The target was the bacterial addiction module toxin RelE.

Target sequence: MSYRIIPADNFSRELKRLTKKYPSLKEEIKEISNILLNKPKTGTPIGHGCYKVRLSTPDKPGGKSKGFRLITYIVSKKEIIFLLSIYDKSEVSTLKDWEIKLIIKELDNIIV

Starting nanobody, numbered sequentially: EVQLVESGGGVVQPGRSLRLSCAASGFTLSDYIMHWVRQAPGKGLEWIGNIITVGVPYYNPSLKSLVTISRDDSTNTLYLQMNSLRAEDTAIYYCARQRGYSGLSYYLNNLGYWGKGTLVTVSS

Backbone model:
């Protein structure tokens, strides 16, 4: 499999903010990216080809239940893994279904 | 004004290495996802890879073993290190700033801001 990882601007912006507070999150993202390249459908399916991946880091106590969530979108026909969003579970509600649909529609219009 | 200026191209022998630079002005590189793309003579554009705001790179799997993307935030400069160059690596190399969620918008004609390119010729 020769999947590519394509990060969304929202993902990159949120990751930058979170890594200022939790520096080890950068290494966790590198590790999960390698896992995703070998097993793109890692995590819990949340519909529309999207998955939710639980992450934790030593810089944030409470383990995986209080850690971070990475939202992915897998386009198997194109061998693309989009990194859509990352959030701290303690701060933010998850993306709403209509928000996911809008993001996917934008991405599908760009992918030929 | 947003500008991207690629440099470091030229004629190199097969098997050698080359480091390309992309000097950015009018914006801070570490606030954006940046891309390298190339176009060989008579061919379409080929995505090389990107680097996100925190400095993590992602690569085209067909080029992953040959290239390294890095960034120097103190000089606002993006780099492409290429190793073990082959004749098929002859191309114009561009850097580009991503707009929106369109990490592959170049393949869809819309990465946003582009440099003018720098020519690399690999010839014995």
């Amino acid at each position: 499999m020769s999947y590519r990882i394509i990060p969304a601007d929202n993902f990159s912006r949120e990751l930058k903010r979170l890594t200022k507070k939790y520096p080890s999150l950068k290494e966790e993202i590198k590790e999960i990216s390698n896992i995703l390249l070998n097993k793109p459908k890692t995590g819990t399916p949340i519909g529309h080809g999207c998955y939710k991946v639980r992450l934790s880091t030593p810089d944030k106590p409470g383990g995986k239940s209080k850690g971070f969530r990475l939202i992915t979108y897998i386009v198997s026909k194109k061998e693309i893994i989009f990194l859509l969003s990352i959030y701290d579970k303690s701060e933010v509600s998850t993306l709403k279904d209509w928000e996911i649909k809008l993001i996917i529609k934008e991405l599908d219009n760009i992918i030929v | 004004e947003v500008q991207l200026v690629e440099s470091g191209g030229g004629v190199v022998q097969p098997g050698r290495s080359l480091r390309l630079s992309c000097a950015a002005s009018g914006f801070t590189l570490s606030d954006y996802i940046m891309h390298w793309v190339r176009q060989a003579p008579g061919k379409g554009l080929e995505w090389i890879g990107n680097i996100i705001t925190v400095g993590v790179p992602y690569y085209n799997p067909s080029l992953k073993s040959l290239v390294t993307i890095s960034r120097d935030d103190s000089t606002n400069t993006l780099y492409l290190q290429m190793n073990s160059l082959r004749a098929e690596d002859t191309a114009i190399y561009y850097c580009a700033r991503q707009r929106g969620y369109s990490g592959l918008s170049y393949y869809l004609n819309n990465l946003g801001y582009w440099g003018k390119g720098t020519l690399v010729t690999v010839s014995s």

Every structure and binding effect described here was a computational prediction, not a measurement.

Step 1 made the change Y58K in the starting nanobody, which served as the reference until a variant beat it. Y58, in CDR2, lay against target I5, P7 and S33 and hydrogen-bonded to S33. When Y58K was introduced, predicted binding declined sharply. The binder could not be placed reliably, probably because a flexible, charged chain was a poor substitute for a ring on this largely nonpolar patch.

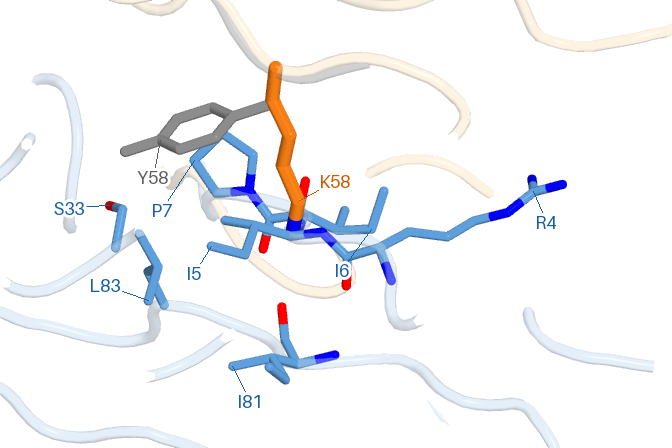
Y58K near target I5, P7 and S33, with the old side chain gray, the new one orange and target residues blue. Only one of the repeated predictions is pictured each time, with dashes for its possible hydrogen bonds; a bond that most other predictions lack is treated as absent in the text.

Step 2 was I52D+V54Y in CDR2. I52 touched target P7, while V54 touched target L15 and K16 and made a backbone hydrogen bond to K26. With both changes, the complex was predicted to form far less readily, and its geometry was uncertain. Either a buried charge or an oversized ring could have been responsible.

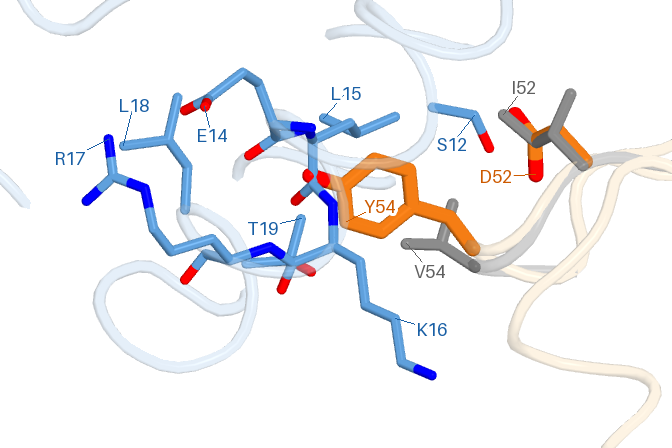
I52D+V54Y near target S12, L15, K16 and T19.

Step 3, I52R, changed only the isoleucine resting on target P7. Against the reference, predicted binding was far weaker. No dependable arrangement emerged, which suggested that this nonpolar spot could not accommodate a long, charged side chain.

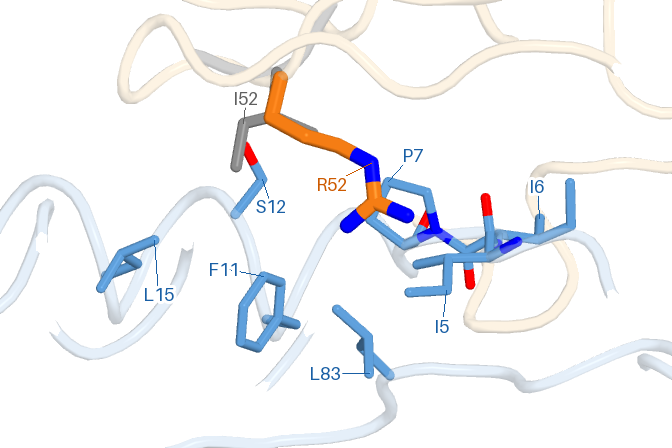
I52R near target P7, F11, S12 and L15.

Step 4, V54Q, replaced the valine beside target L15 and K16. When it went into the reference, modelled binding fell steeply. The new contacts could not be established, but glutamine was plausibly too long and polar for a place that suited valine.

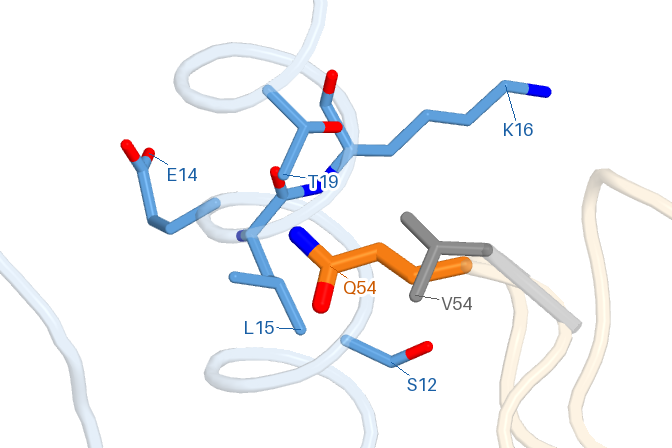
V54Q near target L15, K16 and T19.

Step 5, N50V+I52H, altered two CDR2 residues that both touched target P7. After these changes, the complex was predicted to form less readily, with no trustworthy binding geometry. A poorer fit around the proline seemed likely, though neither change could be blamed individually.

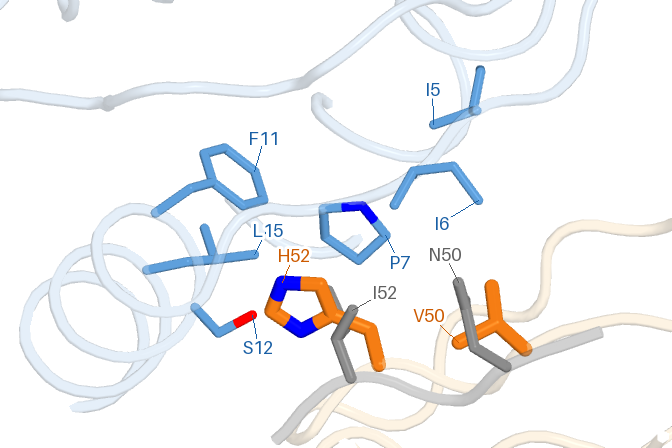
N50V+I52H near target I5, P7 and S12.

Step 6 was Y58N+S102T. Y58 covered target I5, P7 and S33, whereas S102 in CDR3 had no lasting contact. Compared with the reference, expected binding was much weaker, and the binder's position was unresolved. Losing the ring was the likelier cause, although S102T was not tested alone.

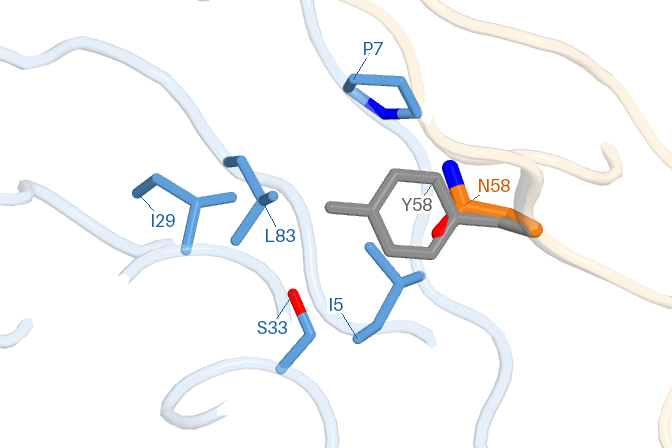
Y58N near target I5, P7 and S33.

Step 7, Y101W, enlarged a CDR3 residue that leaned on target N10 and I103. When it was introduced, predicted binding held steady, so the reference stayed. The tryptophan met target A8 and E106 and made a backbone hydrogen bond to D9, while binder Y58 picked up target L83. Apparently one set of contacts was traded for a comparable one.

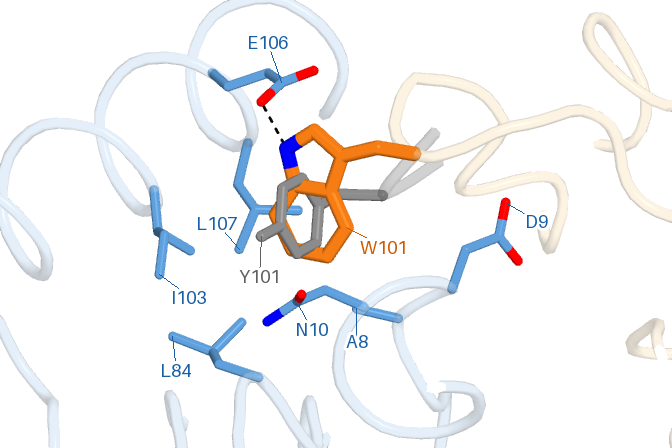
Y101W near target A8, D9, N10, I103 and E106.

Step 8, G100K, replaced a CDR3 glycine whose backbone hydrogen-bonded to target D9. Upon this change, the complex was predicted to form far less readily. There was no reliable placement, despite the nearby acid that might have paired with lysine. The long side chain may have disturbed this version of the loop.

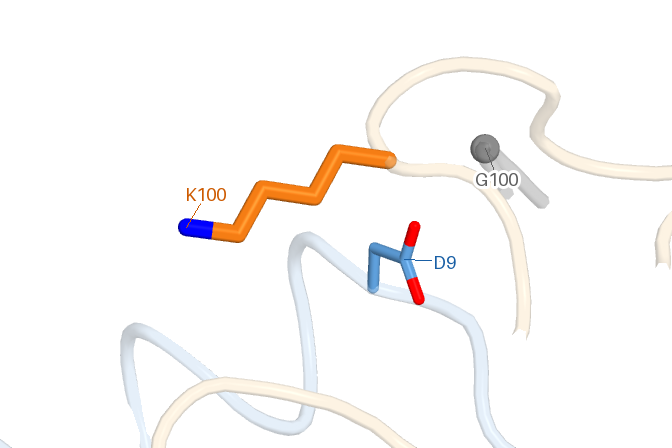
G100K near target D9.

Step 9, Y101P, removed the ring that touched target N10 and I103. Relative to the reference, computed binding was about equivalent, and the change was not kept. Proline only grazed target D9 and R13, implying that an aromatic residue at binder position 101 contributed little.

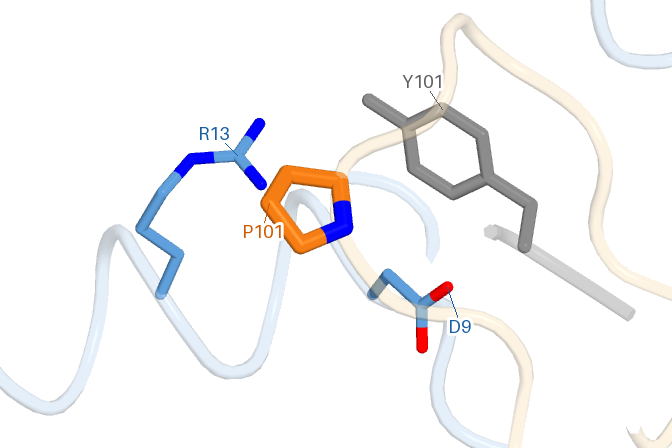
Y101P near target D9 and R13.

Step 10 was T53Q in CDR2. T53 hydrogen-bonded to target S12 through both backbone and side chain, and rested against target K16. When T53Q was introduced, predicted binding improved, making this the new reference. Glutamine lay along S12 and K16 without those hydrogen bonds. Binder Y58 gained target L83, and binder I33 lost target P7. A longer polar side chain may have fitted the helix surface better, though the contacts did not clearly explain the gain.

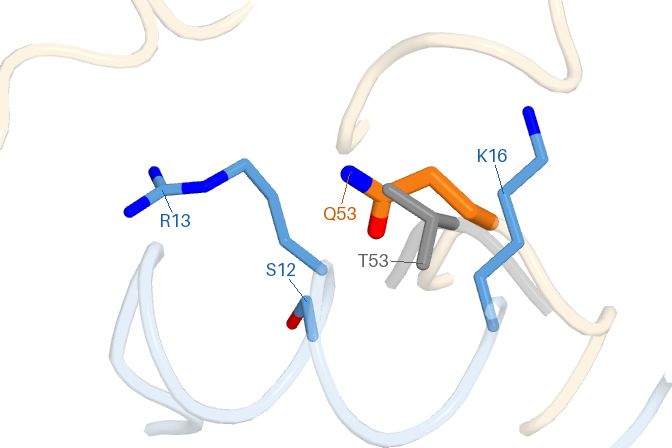
T53Q near target S12, R13 and K16.

Step 11, Y107R, changed a CDR3 residue with no persistent target contact. With arginine there, the complex was expected to form less readily. It merely brushed target N109, and binder Y58 lost touch with target L83. The tyrosine might have been supporting the loop's shape.

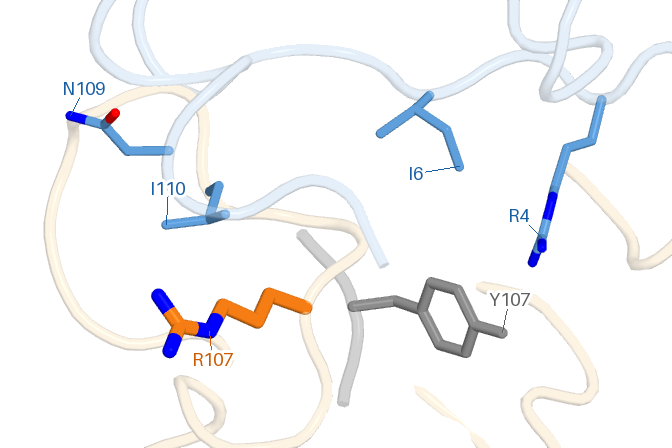
Y107R near target R4, I6, N109 and I110.

Step 12, S30D, altered a CDR1 serine whose backbone hydrogen-bonded to target K16. Against the reference, predicted binding was stronger, and S30D was carried forward with T53Q. Aspartate kept that bond and added a salt bridge to K16, while binder Q53 gained a hydrogen bond to target S12. Another acid beside binder D31 probably complemented the lysine's positive charge.

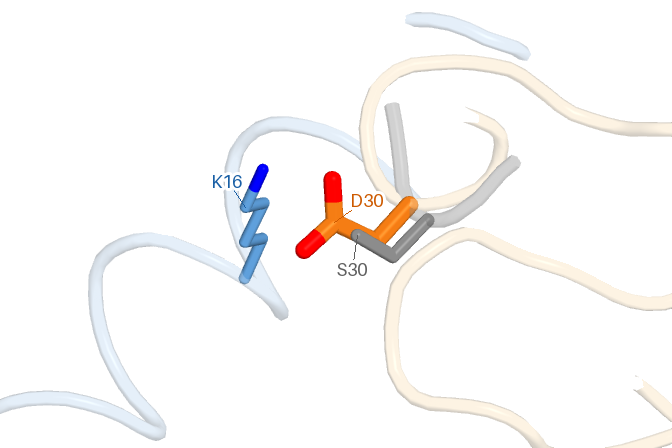
S30D near target K16.

Step 13 was G55A+Y58K in CDR2. G55 only skimmed target K26, while Y58 still sat on target I5, P7 and S33. When the pair entered the reference, modelled binding dropped sharply, leaving no credible arrangement. Y58K had done similar damage alone, so this said little about G55A.

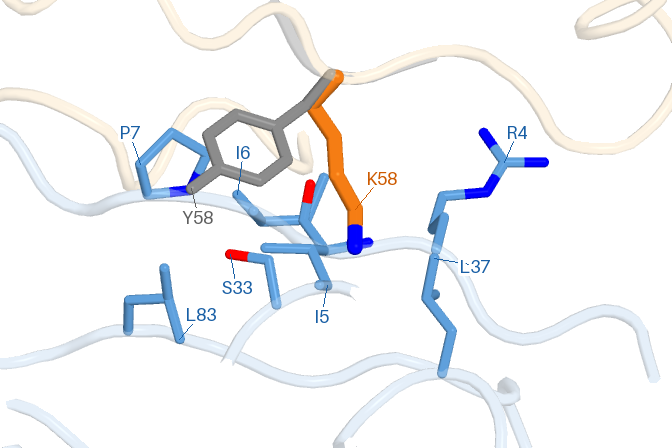
Y58K near target I5, P7, S33 and L37.

Step 14, N110L, changed a CDR3 residue that made no stable contact with RelE. Upon this change, the complex was predicted to form less readily. Leucine made no stable contact either, so the interface offered no explanation. An effect on loop conformation was possible.

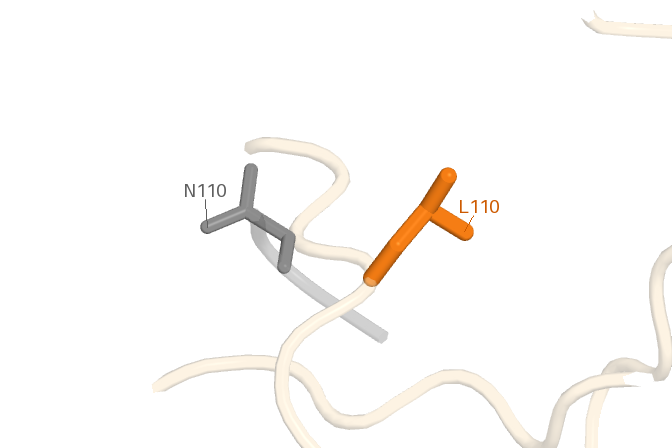
N110L, with no target residue close enough to be drawn.

Step 15, Q53I, replaced the glutamine that hydrogen-bonded to target S12 and lay along S12 and K16. Compared with the reference, computed binding was far weaker, and the binder's placement became uncertain. Isoleucine's branched, nonpolar side chain could not hydrogen-bond and may have crowded the helix.

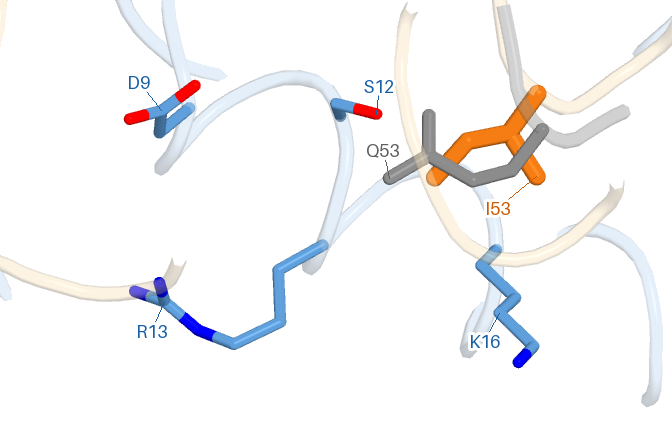
Q53I near target S12, R13 and K16.

Step 16 was G100H+Y101G in CDR3. By then, G100 only lightly touched target R13, and Y101 target D9. When both changes were introduced, predicted binding improved, and the variant became the reference. H100 grazed D9, the G101 backbone hydrogen-bonded to it, and binder L104 gained contact with target L107. Moving the glycine along may have let the loop settle better, but the credit belonged to the pair.

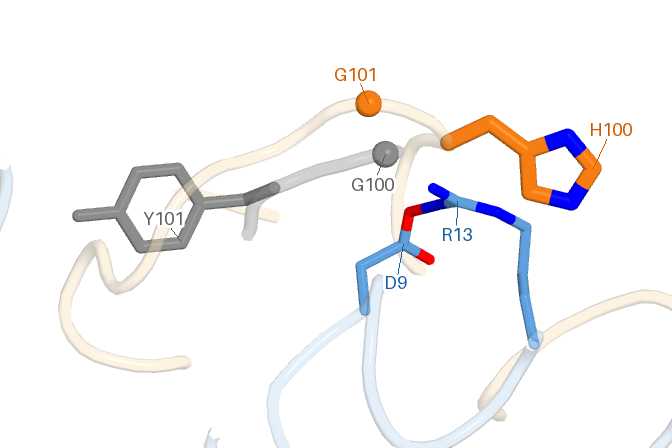
G100H+Y101G near target D9 and R13.

Step 17, Y58I, replaced the tyrosine that covered target I5, P7 and S33 and hydrogen-bonded to S33. After this change, the complex was predicted to form far less readily. Isoleucine still touched I5 and S33 but lost P7 and the hydrogen bond. The binder shifted: its I33, N50 and I52 gained contacts with target P7, I5 and L15, respectively, while its D30 and D31 lost their bonds to target K16. Hydrophobicity alone seemed insufficient, and the tyrosine probably helped orient the whole binder.

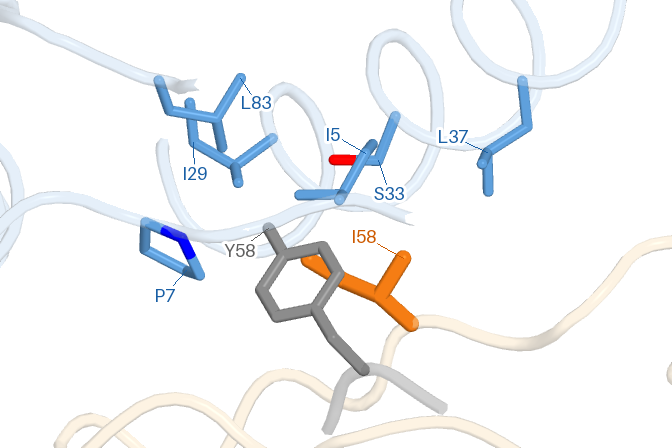
Y58I near target I5, P7 and S33.

Step 18, Q53S, shortened the residue that engaged target S12 and K16. Against the reference, predicted binding was about equivalent, so Q53 stayed. Serine hydrogen-bonded to S12 through backbone and side chain and still touched K16. Binder N50 gained contact with target P7, and binder H100 a hydrogen bond to target D9. Across the variants at position 53, polarity without branching near the backbone seemed to matter more than length.

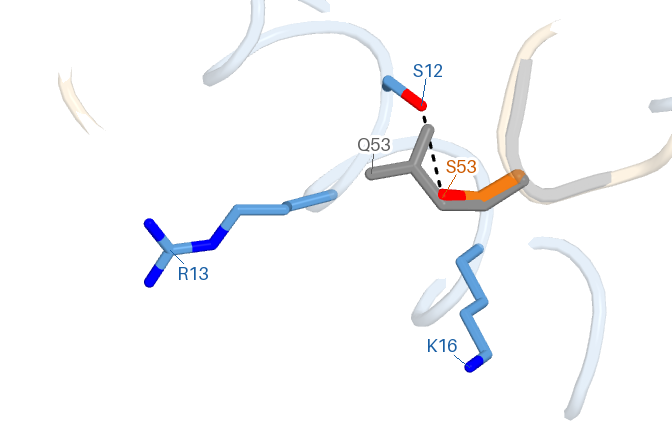
Q53S near target S12, R13 and K16.

The best design overall was the one from step 16, carrying S30D+T53Q+G100H+Y101G. It was predicted to bind far better than the start, with a confidently modelled interface.

Final sequence: EVQLVESGGGVVQPGRSLRLSCAASGFTLDDYIMHWVRQAPGKGLEWIGNIIQVGVPYYNPSLKSLVTISRDDSTNTLYLQMNSLRAEDTAIYYCARQRHGSGLSYYLNNLGYWGKGTLVTVSS

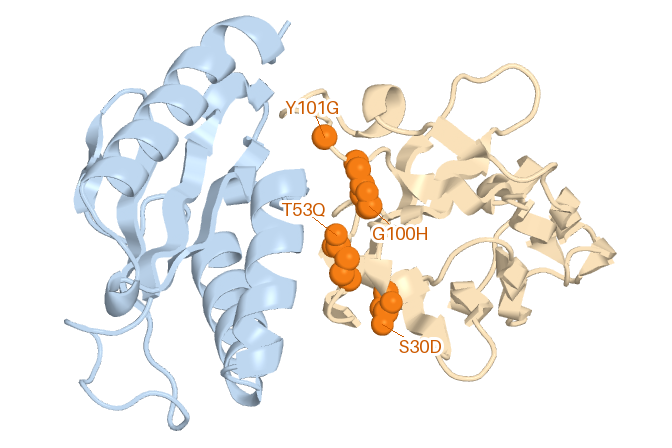
The final complex, with RelE pale blue, the nanobody pale orange and the side chains that differ from the start as orange spheres.

For this target, the predictions favored an interface built around CDR2. They preferred tyrosine at binder position 58, with its ring against target I5 and P7 and a hydrogen bond to S33. They also favored keeping the compact hydrophobic residues I52, against target P7 and S12, and V54, against target L15, K16 and T19. Binder position 53 did best with glutamine or serine facing target S12, and acids at binder positions 30 and 31 paired with target K16. In CDR3, the favored combination was H100 with G101, which gave a backbone bond to target D9 while binder L104 sat against target A8, F82, L84, L107 and I110.

On the binder, the predictions argued against lysine or isoleucine at 58, and probably asparagine too. They also disfavored charge at 52, larger polar residues at 54, isoleucine at 53 and lysine at 100. Even binder Y107 and N110, which had no steady target contact, were better kept than swapped for arginine and leucine, respectively.